# An antibody Fv against an Acetobacteraceae response regulator

The target is a response regulator from Acetobacteraceae, possibly a single domain of it.

Target sequence: MPPSLSCCPEQGALVLIVEDEALQRISLMDLVEEAGYRVLEAADADQAMDVLERRSDIRIVMADVDMPGTMDGLGLVGIVRARWPSIDIIVTSGRGIPHSGTIPPRATFLPKPLNEHRVRGALEAFA

Starting heavy (HC) and light (LC) variable domains, each numbered sequentially: VH: QVQLQQSRAELARPGASVKMSCKASGYTFTSYLIQWVKQRPGQALEWIGYISIKRGFSKNNQKFKDKATLTADKSSSTAYMQLSSLTSDDSAVYYCARITLDNTYWGQGTTLTVSS VL: DIVLTQSPAILSVTPGDSVSLSCRASQSVISNLHWYQQRSHESPRLLITYATNLASGIPSRFSGNGSGTDFTLNINSVETEDFGMYFCQQNFSDQYTFGGGTKLEIK

Computed backbone of the complex, before any changes:
């Protein structure tokens, strides 16, 4: 499927968005859907794990590593790489690039603030 | 040229209701959330709530739960806020704002004066 | 709710001075802290996102730093157009809050 395919739920790849702040999460979901993808949401790492364990069709995880809780976003994406190696990973953060070696191999880093161009480009790179 | 054009200033009596508008242009109206903010003269901003036009729900600050009702009309690209049971404490400038991941675009504000 | 305490409440300066405005959060917001400018009779204008990122169209004399609970907005060589109110805002929680503001006024 070409990455520029118009929005069609049955044709778009499924993206799990992990973001604890509701307005940012909803805004990112809207943006990713506008880019032609299907979306699922999680407000923290525990919810993300629940979704990942119940769904086999997730192709991309986009996770904010600045999340609070018992497992931060870096912990989550490390588990995703280990348990679901075919899932592509986008890491977002407002604090800039994490320490060398802390993001999984082949993951894409997108610094905040995000915008449509950056998000669309990162998603299309996995097509 | 994202623009949010808010309705004109309102003068109202205590106990009345008022409905303000926020007309969006220059972007796809349903793709972004609209938030509403109150500012009394010389005071800090207060977040009233937001509406997701695409997903059809709104969320208010608990302080404004029974005061403000947020709606939208997709066909006119217009968001609305209705304030009920007005008191003098409701006298303020009210802003609508489009929230994006990298910016916030503000309307010019609507001044509400509640006086007997 | 997360309380943002701004200081000083009023800062009187001469154009050309460099100043720092403080915003302290009642709990860590990591880097989810943003700065707005509001000139008299105008709507707010975004200056800084995520503590340190200059918003589009904002002059480079503005900068921000901090993380966690303590944040600073810096203005190097204040210009006459910079006088007005400055607010911090957090979106770490879904109950957005603003600081009380710092008024930057001509001395």
């Amino acid at each position: 499927m070409p990455p520029s395919l118009s929005c069609c739920p049955e044709q778009g790849a499924l993206v799990l968005i992990v973001e604890d702040e509701a307005l940012q999460r909803i805004s990112l979901m809207d943006l990713v859907e506008e880019a032609g993808y299907r979306v699922l949401e999680a407000a923290d790492a525990d919810q993300a794990m629940d979704v990942l364990e119940r769904r086999s069709d997730i192709r991309i995880v986009m996770a904010d590593v600045d999340m609070p809780g018992t497992m931060d976003g870096l912990g989550l994406v490390g588990i995703v790489r280990a348990r679901w190696p075919s899932i592509d990973i986008i890491v977002t953060s407002g604090r800039g690039i994490p320490h060398s070696g802390t993001i999984p191999p082949r993951a894409t880093f997108l610094p905040k603030p995000l915008n449509e161009h950056r998000v669309r480009g990162a998603l299309e790179a996995f097509a | 040229q994202v623009q949010l054009q808010q309705s004109r200033a309102e003068l109202a009596r205590p106990g009345a209701s008022v409905k303000m508008s926020c007309k969006a242009s220059g972007y796809t109206f349903t793709s972004y959330l609209i938030q509403w903010v109150k500012q009394r003269p010389g005071q800090a901003l207060e977040w009233i709530g937001y509406i997701s036009i695409k997903r059809g729900f709104s969320k208010n600050n608990q302080k404004f739960k029974d005061k403000a009702t947020l709606t939208a009309d997709k066909s006119s690209s217009t968001a609305y806020m209705q304030l009920s049971s007005l008191t003098s404490d409701d006298s303020a400038v009210y802003y609508c704002a489009r929230i994006t991941l990298d910016n916030t675009y503000w309307g010019q504000g609507t001044t509400l004066t509640v006086s007997s | 709710d997360i309380v943002l305490t701004q200081s000083p409440a009023i800062l009187s300066v001469t154009p050309g001075d460099s100043v720092s405005l403080s915003c302290r959060a009642s709990q860590s917001v990591i880097s989810n802290l943003h700065w707005y400018q509001q000139r008299s009779h105008e709507s707010p204008r975004l200056l800084i996102t995520y503590a340190t990122n200059l918003a589009s169209g904002i002059p480079s004399r503005f900068s921000g730093n901090g993380s966690g609970t303590d944040f600073t907005l810096n203005i190097n060589s204040v210009e006459t157009e910079d006088f007005g109110m400055y607010f911090c805002q957090q979106n770490f929680s879904d109950q957005y809050t603003f600081g009380g503001g710092t008024k930057l006024e001509i001395k």

All structures here, and all verdicts on whether a swap helps, harms or preserves binding, are computed rather than measured.

## The light-chain loops and CDR-H2

The first round makes two swaps in CDR-L3, LC F92Y and LC Y96K. LC Phe92 rests against target Pro68, while LC Tyr96 hydrogen-bonds to target Glu21 and packs against both it and Leu23. In this model, the pair appears to leave the binder far worse at binding, and the starting sequence remains the working design. The variant has no reliable pose. Lysine could pair with glutamate but probably cannot replace the ring's packing, though either swap may be responsible.

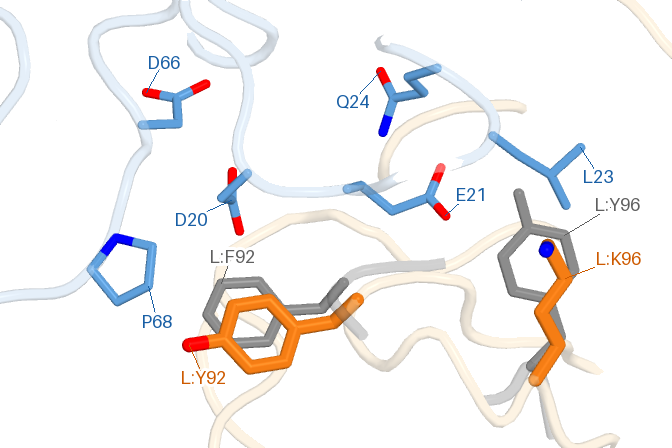
LC F92Y and Y96K, laid onto the earlier pose near target Glu21, Leu23 and Pro68, with old side chains gray, new ones orange and target residues blue. Throughout, dashed lines are the polar contacts of just the one model drawn; some don't hold up in repeat predictions, and the text doesn't count them.

Next, HC S52G removes a CDR-H2 side chain that only grazes target Ile26. Predicted affinity falls, and the serine stays. Glycine makes no steady contact, although HC Lys54 now packs against target Asp30 and LC Thr49 against target Pro113. These gains do not explain the decline; glycine may make the loop too flexible.

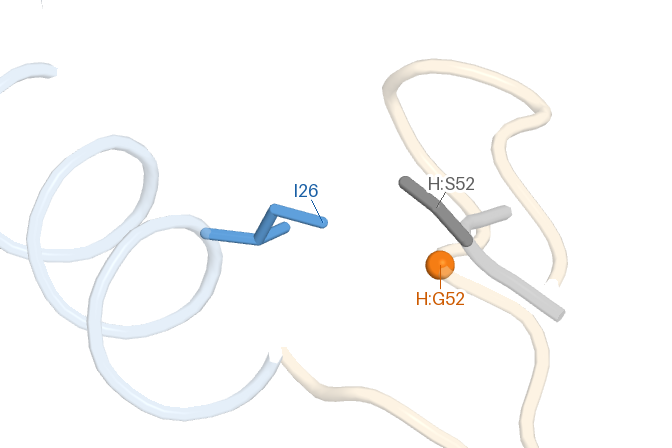
HC S52G beside target Ile26.

LC N53T and LC S93G come together. LC Asn53, in CDR-L2, lies against target Pro113, and LC Ser93 brushes target Glu21. The modelled complex seems about as tightly bound, so neither swap is kept. Both new residues preserve the old contacts. LC Thr49 gains contact with Pro113 while LC Tyr96 loses its hydrogen bond and packing with Glu21, changes that may offset each other.

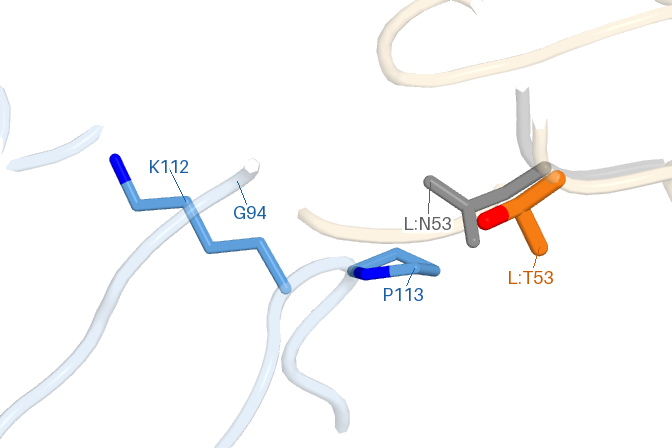
LC N53T near target Gly94, Lys112 and Pro113.

## The acidic helix face and the Pro113 loop

LC S93G returns, now with HC R55A. Whereas the serine hardly meets the target, HC Arg55 packs on target Met29 and forms salt bridges with Asp30 and Glu33. The swaps are predicted to make a much weaker binder and are dropped. No dependable pose emerges. Since S93G was tolerated in the previous pairing, the likelier cause is alanine, which has neither the reach nor the charge to engage these helix residues.

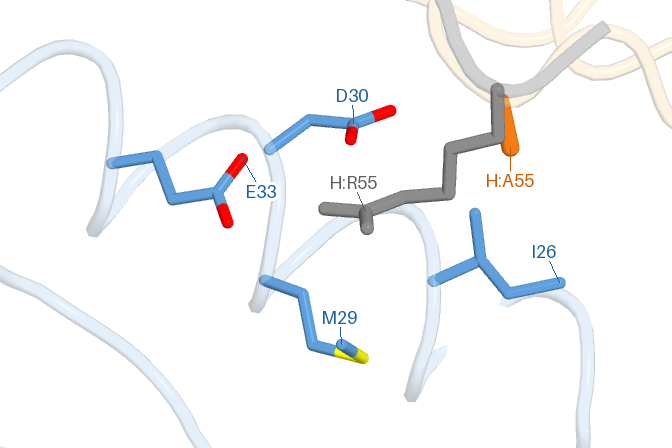
HC R55A, laid onto the earlier pose beside target Met29, Asp30 and Glu33.

HC D102W alters CDR-H3, where the aspartate packs against target Pro113 and Asn115 and shares a backbone-to-backbone hydrogen bond with Leu114. Carrying it, the binder is severely impaired in predicted binding, and the aspartate remains. The model cannot place this variant with confidence. A bulky indole may not fit where the two backbones approach so closely.

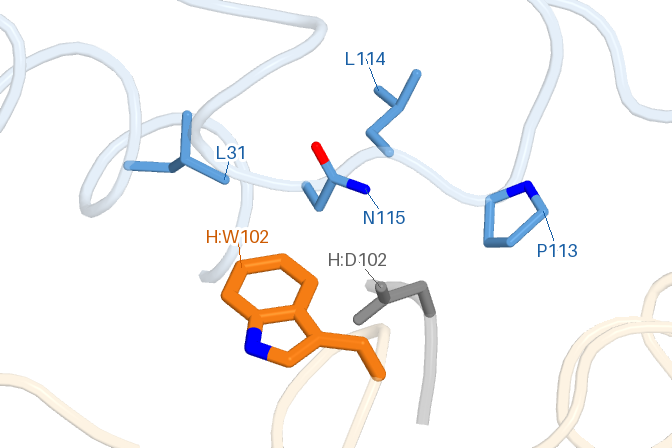
HC D102W near target Pro113, Leu114 and Asn115.

HC K54Y replaces a lysine that forms a salt bridge with target Glu33. In this model, the swap appears to leave the binder much worse at binding, and it is discarded. The pose becomes uncertain. Target Asp30, Glu33 and Glu34 make this face of the helix acidic, so a flexible cation probably suits it better than a neutral ring.

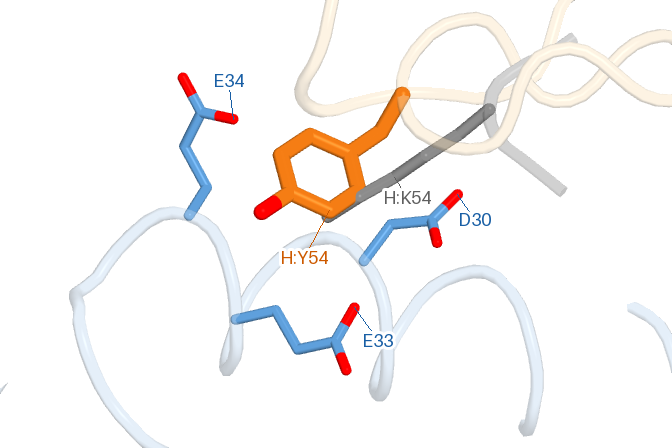
HC K54Y facing target Asp30, Glu33 and Glu34.

## The hydrophobic patch at target Leu23 and Ile26

HC Y50R exchanges a CDR-H2 tyrosine that packs against target Leu23 and Ile26. Computed affinity drops steeply relative to the working design, which keeps its tyrosine. No convincing complex is found. Although the target has acidic residues nearby, this position faces hydrocarbon side chains, which seem poor partners for arginine.

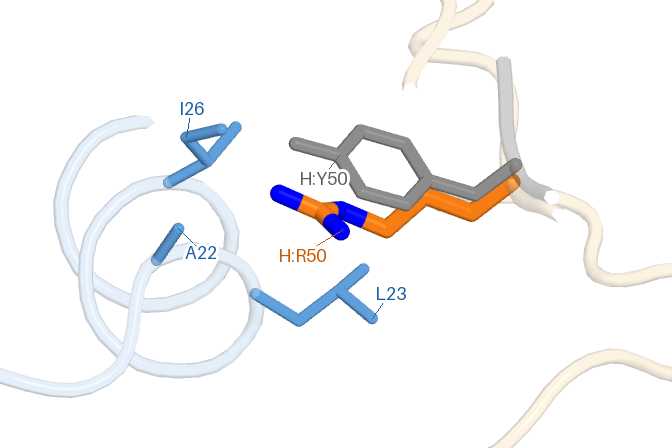
HC Y50R, laid onto the earlier pose near target Ala22, Leu23 and Ile26.

HC Y50E puts the opposite charge against the same two residues, alongside LC S93N at the serine that skims target Glu21. The modelled complex seems far more loosely bound, and both swaps are set aside. Again there is no trustworthy pose. Burying a carboxylate against leucine and isoleucine should be costly, although the asparagine's share is not isolated.

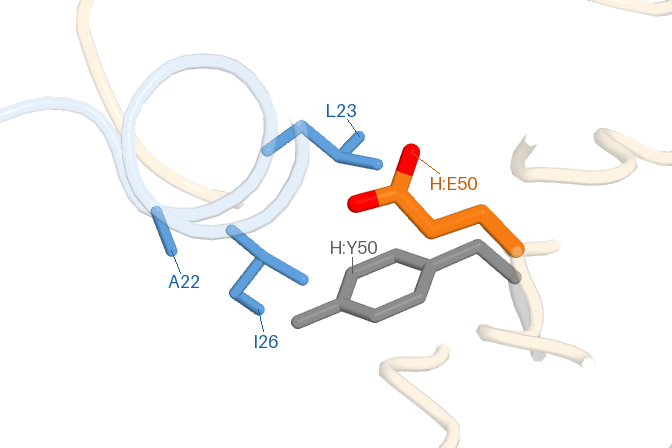
HC Y50E, laid onto the earlier pose near target Ala22, Leu23 and Ile26.

HC L33V shortens a CDR-H1 side chain that also packs on target Leu23 and Ile26. The swap is expected to give a stronger binder, and it enters the working design. Valine keeps the Leu23 contact but no longer packs on Ile26 in this structure. The contacts alone do not account for the gain; a compact, still hydrophobic side chain may let the surrounding residues settle more comfortably.

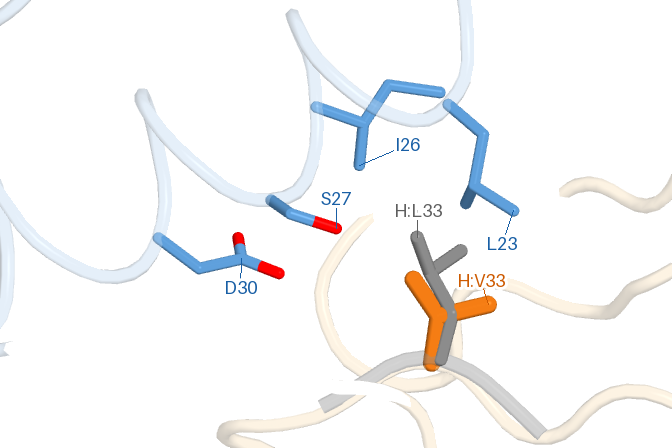
HC L33V near target Leu23, Ile26, Ser27 and Asp30.

With HC Val33 in place, HC Y50Q offers an uncharged substitute for the tyrosine on target Leu23 and Ile26. The variant is heavily impaired in predicted binding and is not retained. It too lacks a credible pose. Positive, negative and neutral polar replacements have now fared alike, which suggests that losing the broad aromatic surface matters more than charge.

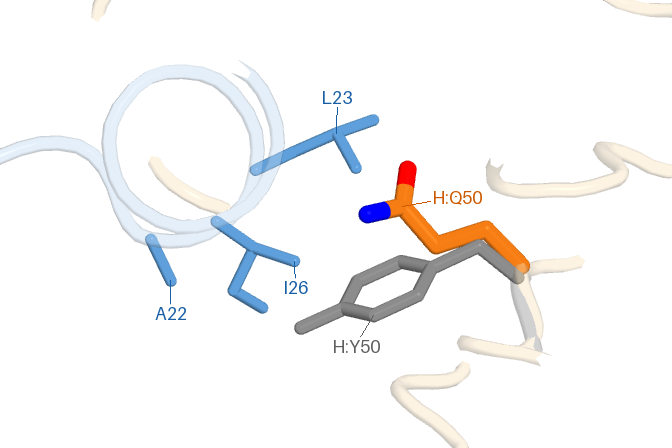
HC Y50Q, laid onto the earlier pose near target Ala22, Leu23 and Ile26.

## Around target Pro113 and Gly94

HC D102V is paired with the framework swap LC T49A. In the working design, HC Asp102 packs on target Pro113 and Asn115, and LC Thr49 just reaches Pro113. In this model, the pair appears to leave the binder worse at binding, so neither is adopted. Valine touches only Pro113, and alanine has no lasting contact. HC Leu101 also loses target Leu28, and LC Asp94 loses its hydrogen bond to the backbone of target Ala22. Together with the tryptophan result, this hints that HC position 102 prefers a small polar residue, though T49A may contribute.

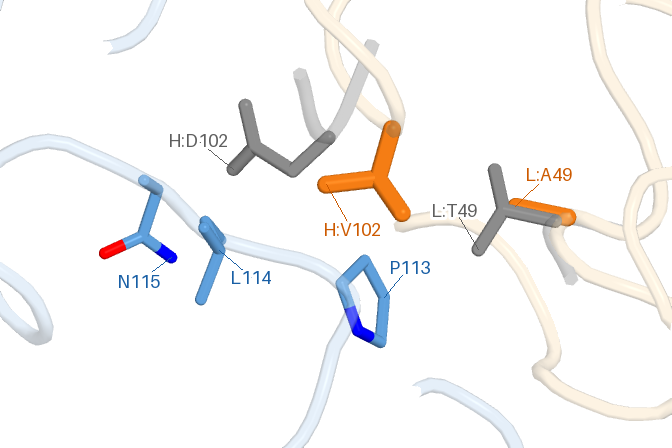
HC D102V and LC T49A near target Pro113, Leu114 and Asn115.

LC N53D turns the amide resting on target Pro113 into a carboxylate. Predicted affinity falls sharply, and the asparagine stays. The variant cannot be posed reliably, despite the positive charge of nearby target Lys112. Because neutral threonine was tolerated here in a paired swap, the likely problem is the cost of stripping water from a charged group beside the proline.

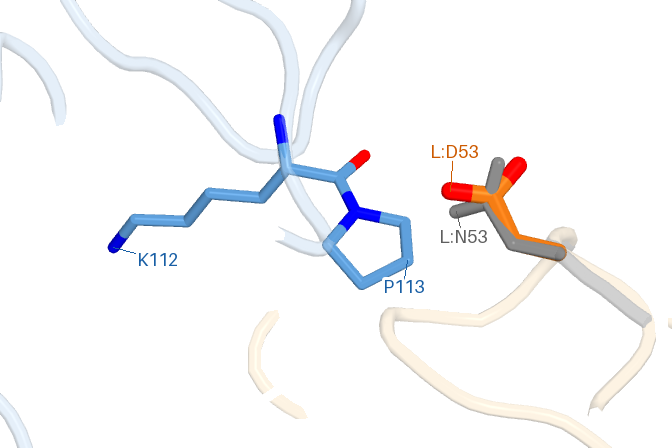
LC N53D beside target Lys112 and Pro113.

The next round combines LC S31A and LC N91S. LC Ser31, in CDR-L1, lightly touches target Gly94 and Arg95, while LC Asn91 hydrogen-bonds through its backbone to target Gln24. The modelled complex seems more tightly bound, and both swaps join the working design. LC Ala31 packs on Gly94, and LC Ser91 hydrogen-bonds to target Glu21. Elsewhere, LC Thr49 packs on target Pro113, LC Tyr96 gains a hydrogen bond to the backbone of target Leu23, and LC Asp94 no longer sits close to the like-charged Glu21. Smaller side chains may let the light chain seat better, but neither swap can be credited alone.

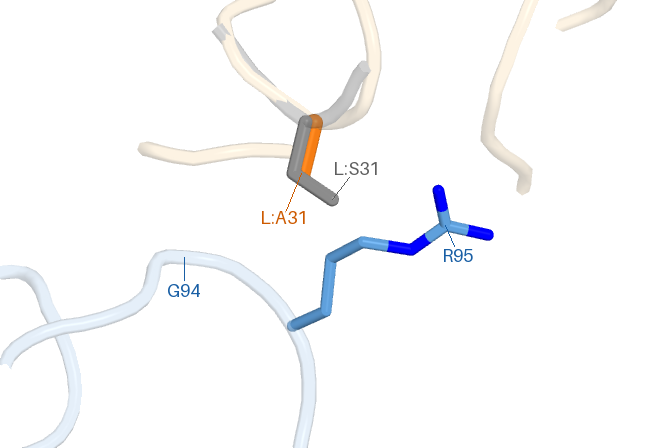
LC S31A beside target Gly94 and Arg95.

## The acidic surfaces and the loops at target Asp66 and Arg95

HC R55V and LC F92R are made together. HC Arg55 still contacts target Met29 and bridges Asp30 and Glu33, and LC Phe92 covers target Pro68. The swaps are predicted to leave a far weaker binder and are dropped. No firm pose results. Like alanine, valine cannot form the salt bridges, but replacing the ring on Pro68 with a charged side chain could hurt as well.

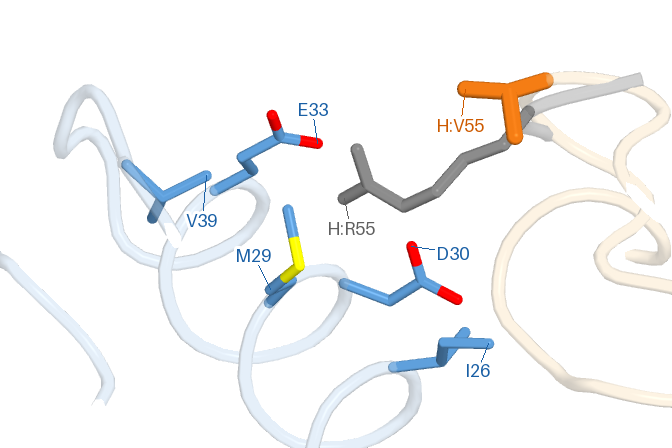
HC R55V near target Ile26, Met29, Asp30 and Glu33.

LC D94N neutralizes a CDR-L3 aspartate that hydrogen-bonds to the backbone of target Ala22. Carrying it, the binder is improved in predicted binding, and the swap is kept. Asparagine bonds to the backbones of both target Asp20 and Ala22, although LC Ser91 loses its bond to target Glu21. The amide can donate as well as accept hydrogen bonds, and it brings no negative charge to the acidic Asp20–Glu21 pair, which plausibly explains the gain.

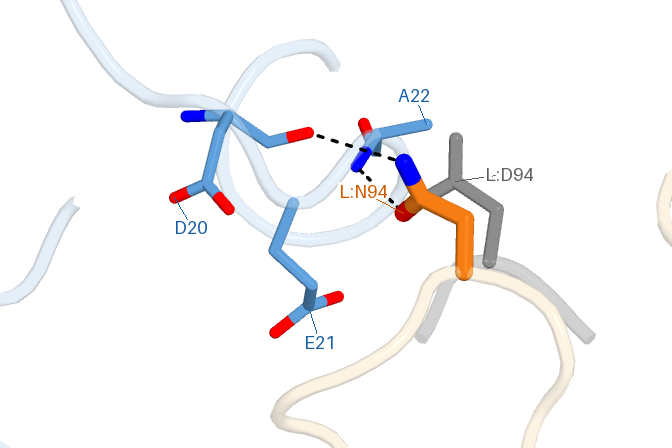
LC D94N near target Asp20, Glu21 and Ala22.

LC I30L reshapes a CDR-L1 side chain that packs against target Asp66 and Arg95. In this model, it appears to leave the binder no better or worse at binding, and the isoleucine is retained. Leucine keeps only the Asp66 contact, suggesting that the packing on Arg95 adds little.

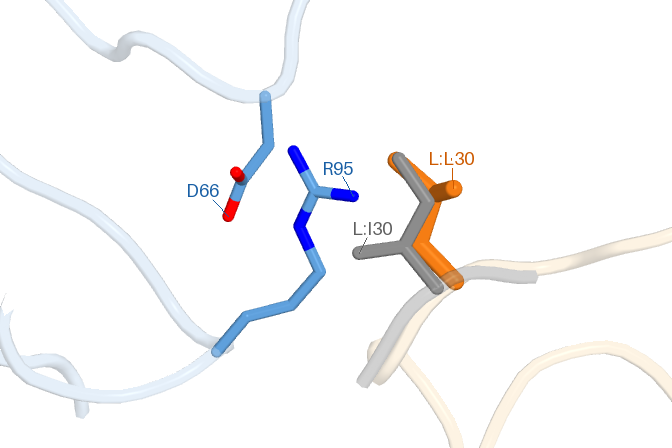
LC I30L beside target Asp66 and Arg95.

## The complex as a whole

The best design carries HC L33V with LC S31A, N91S and D94N. It is predicted to bind far better than the starting antibody, and its interface is modelled with confidence.

Final sequences: VH: QVQLQQSRAELARPGASVKMSCKASGYTFTSYVIQWVKQRPGQALEWIGYISIKRGFSKNNQKFKDKATLTADKSSSTAYMQLSSLTSDDSAVYYCARITLDNTYWGQGTTLTVSS VL: DIVLTQSPAILSVTPGDSVSLSCRASQSVIANLHWYQQRSHESPRLLITYATNLASGIPSRFSGNGSGTDFTLNINSVETEDFGMYFCQQSFSNQYTFGGGTKLEIK

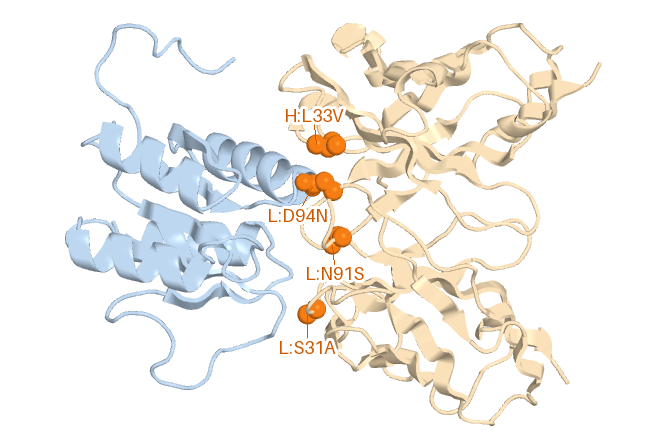
The final complex, with the target pale blue, the binder pale orange and side chains that differ from the start as orange spheres.

On the target's helix, the predictions favor nonpolar cover for Leu23 and Ile26: an aromatic ring at HC Tyr50, supported by HC Phe57 and the compact HC Val33, which touches both residues in the final model. Further along, target Asp30 and Glu33 call for long, positive side chains, supplied by HC Lys54 and Arg55.

Around target Asp20 to Ala22, the predictions favor neutral hydrogen-bonding groups such as LC Asn94 and Tyr96. The small LC Ala31 and Ser91 are favored as a pair. Target Pro113 is best met by an uncharged residue at LC position 53, with the small, polar HC Asp102 left in place. HC Leu101, LC Tyr50 and LC Phe92 provide further packing, though none is tested alone.

The predictions argue against charged or amide side chains at HC position 50, loss of positive charge at HC 54 or 55, glycine at HC 52, bulk at HC 102, and carboxylates at LC 53 or 94. What they favor are small adjustments of size and charge that leave the aromatic contacts and salt bridges intact.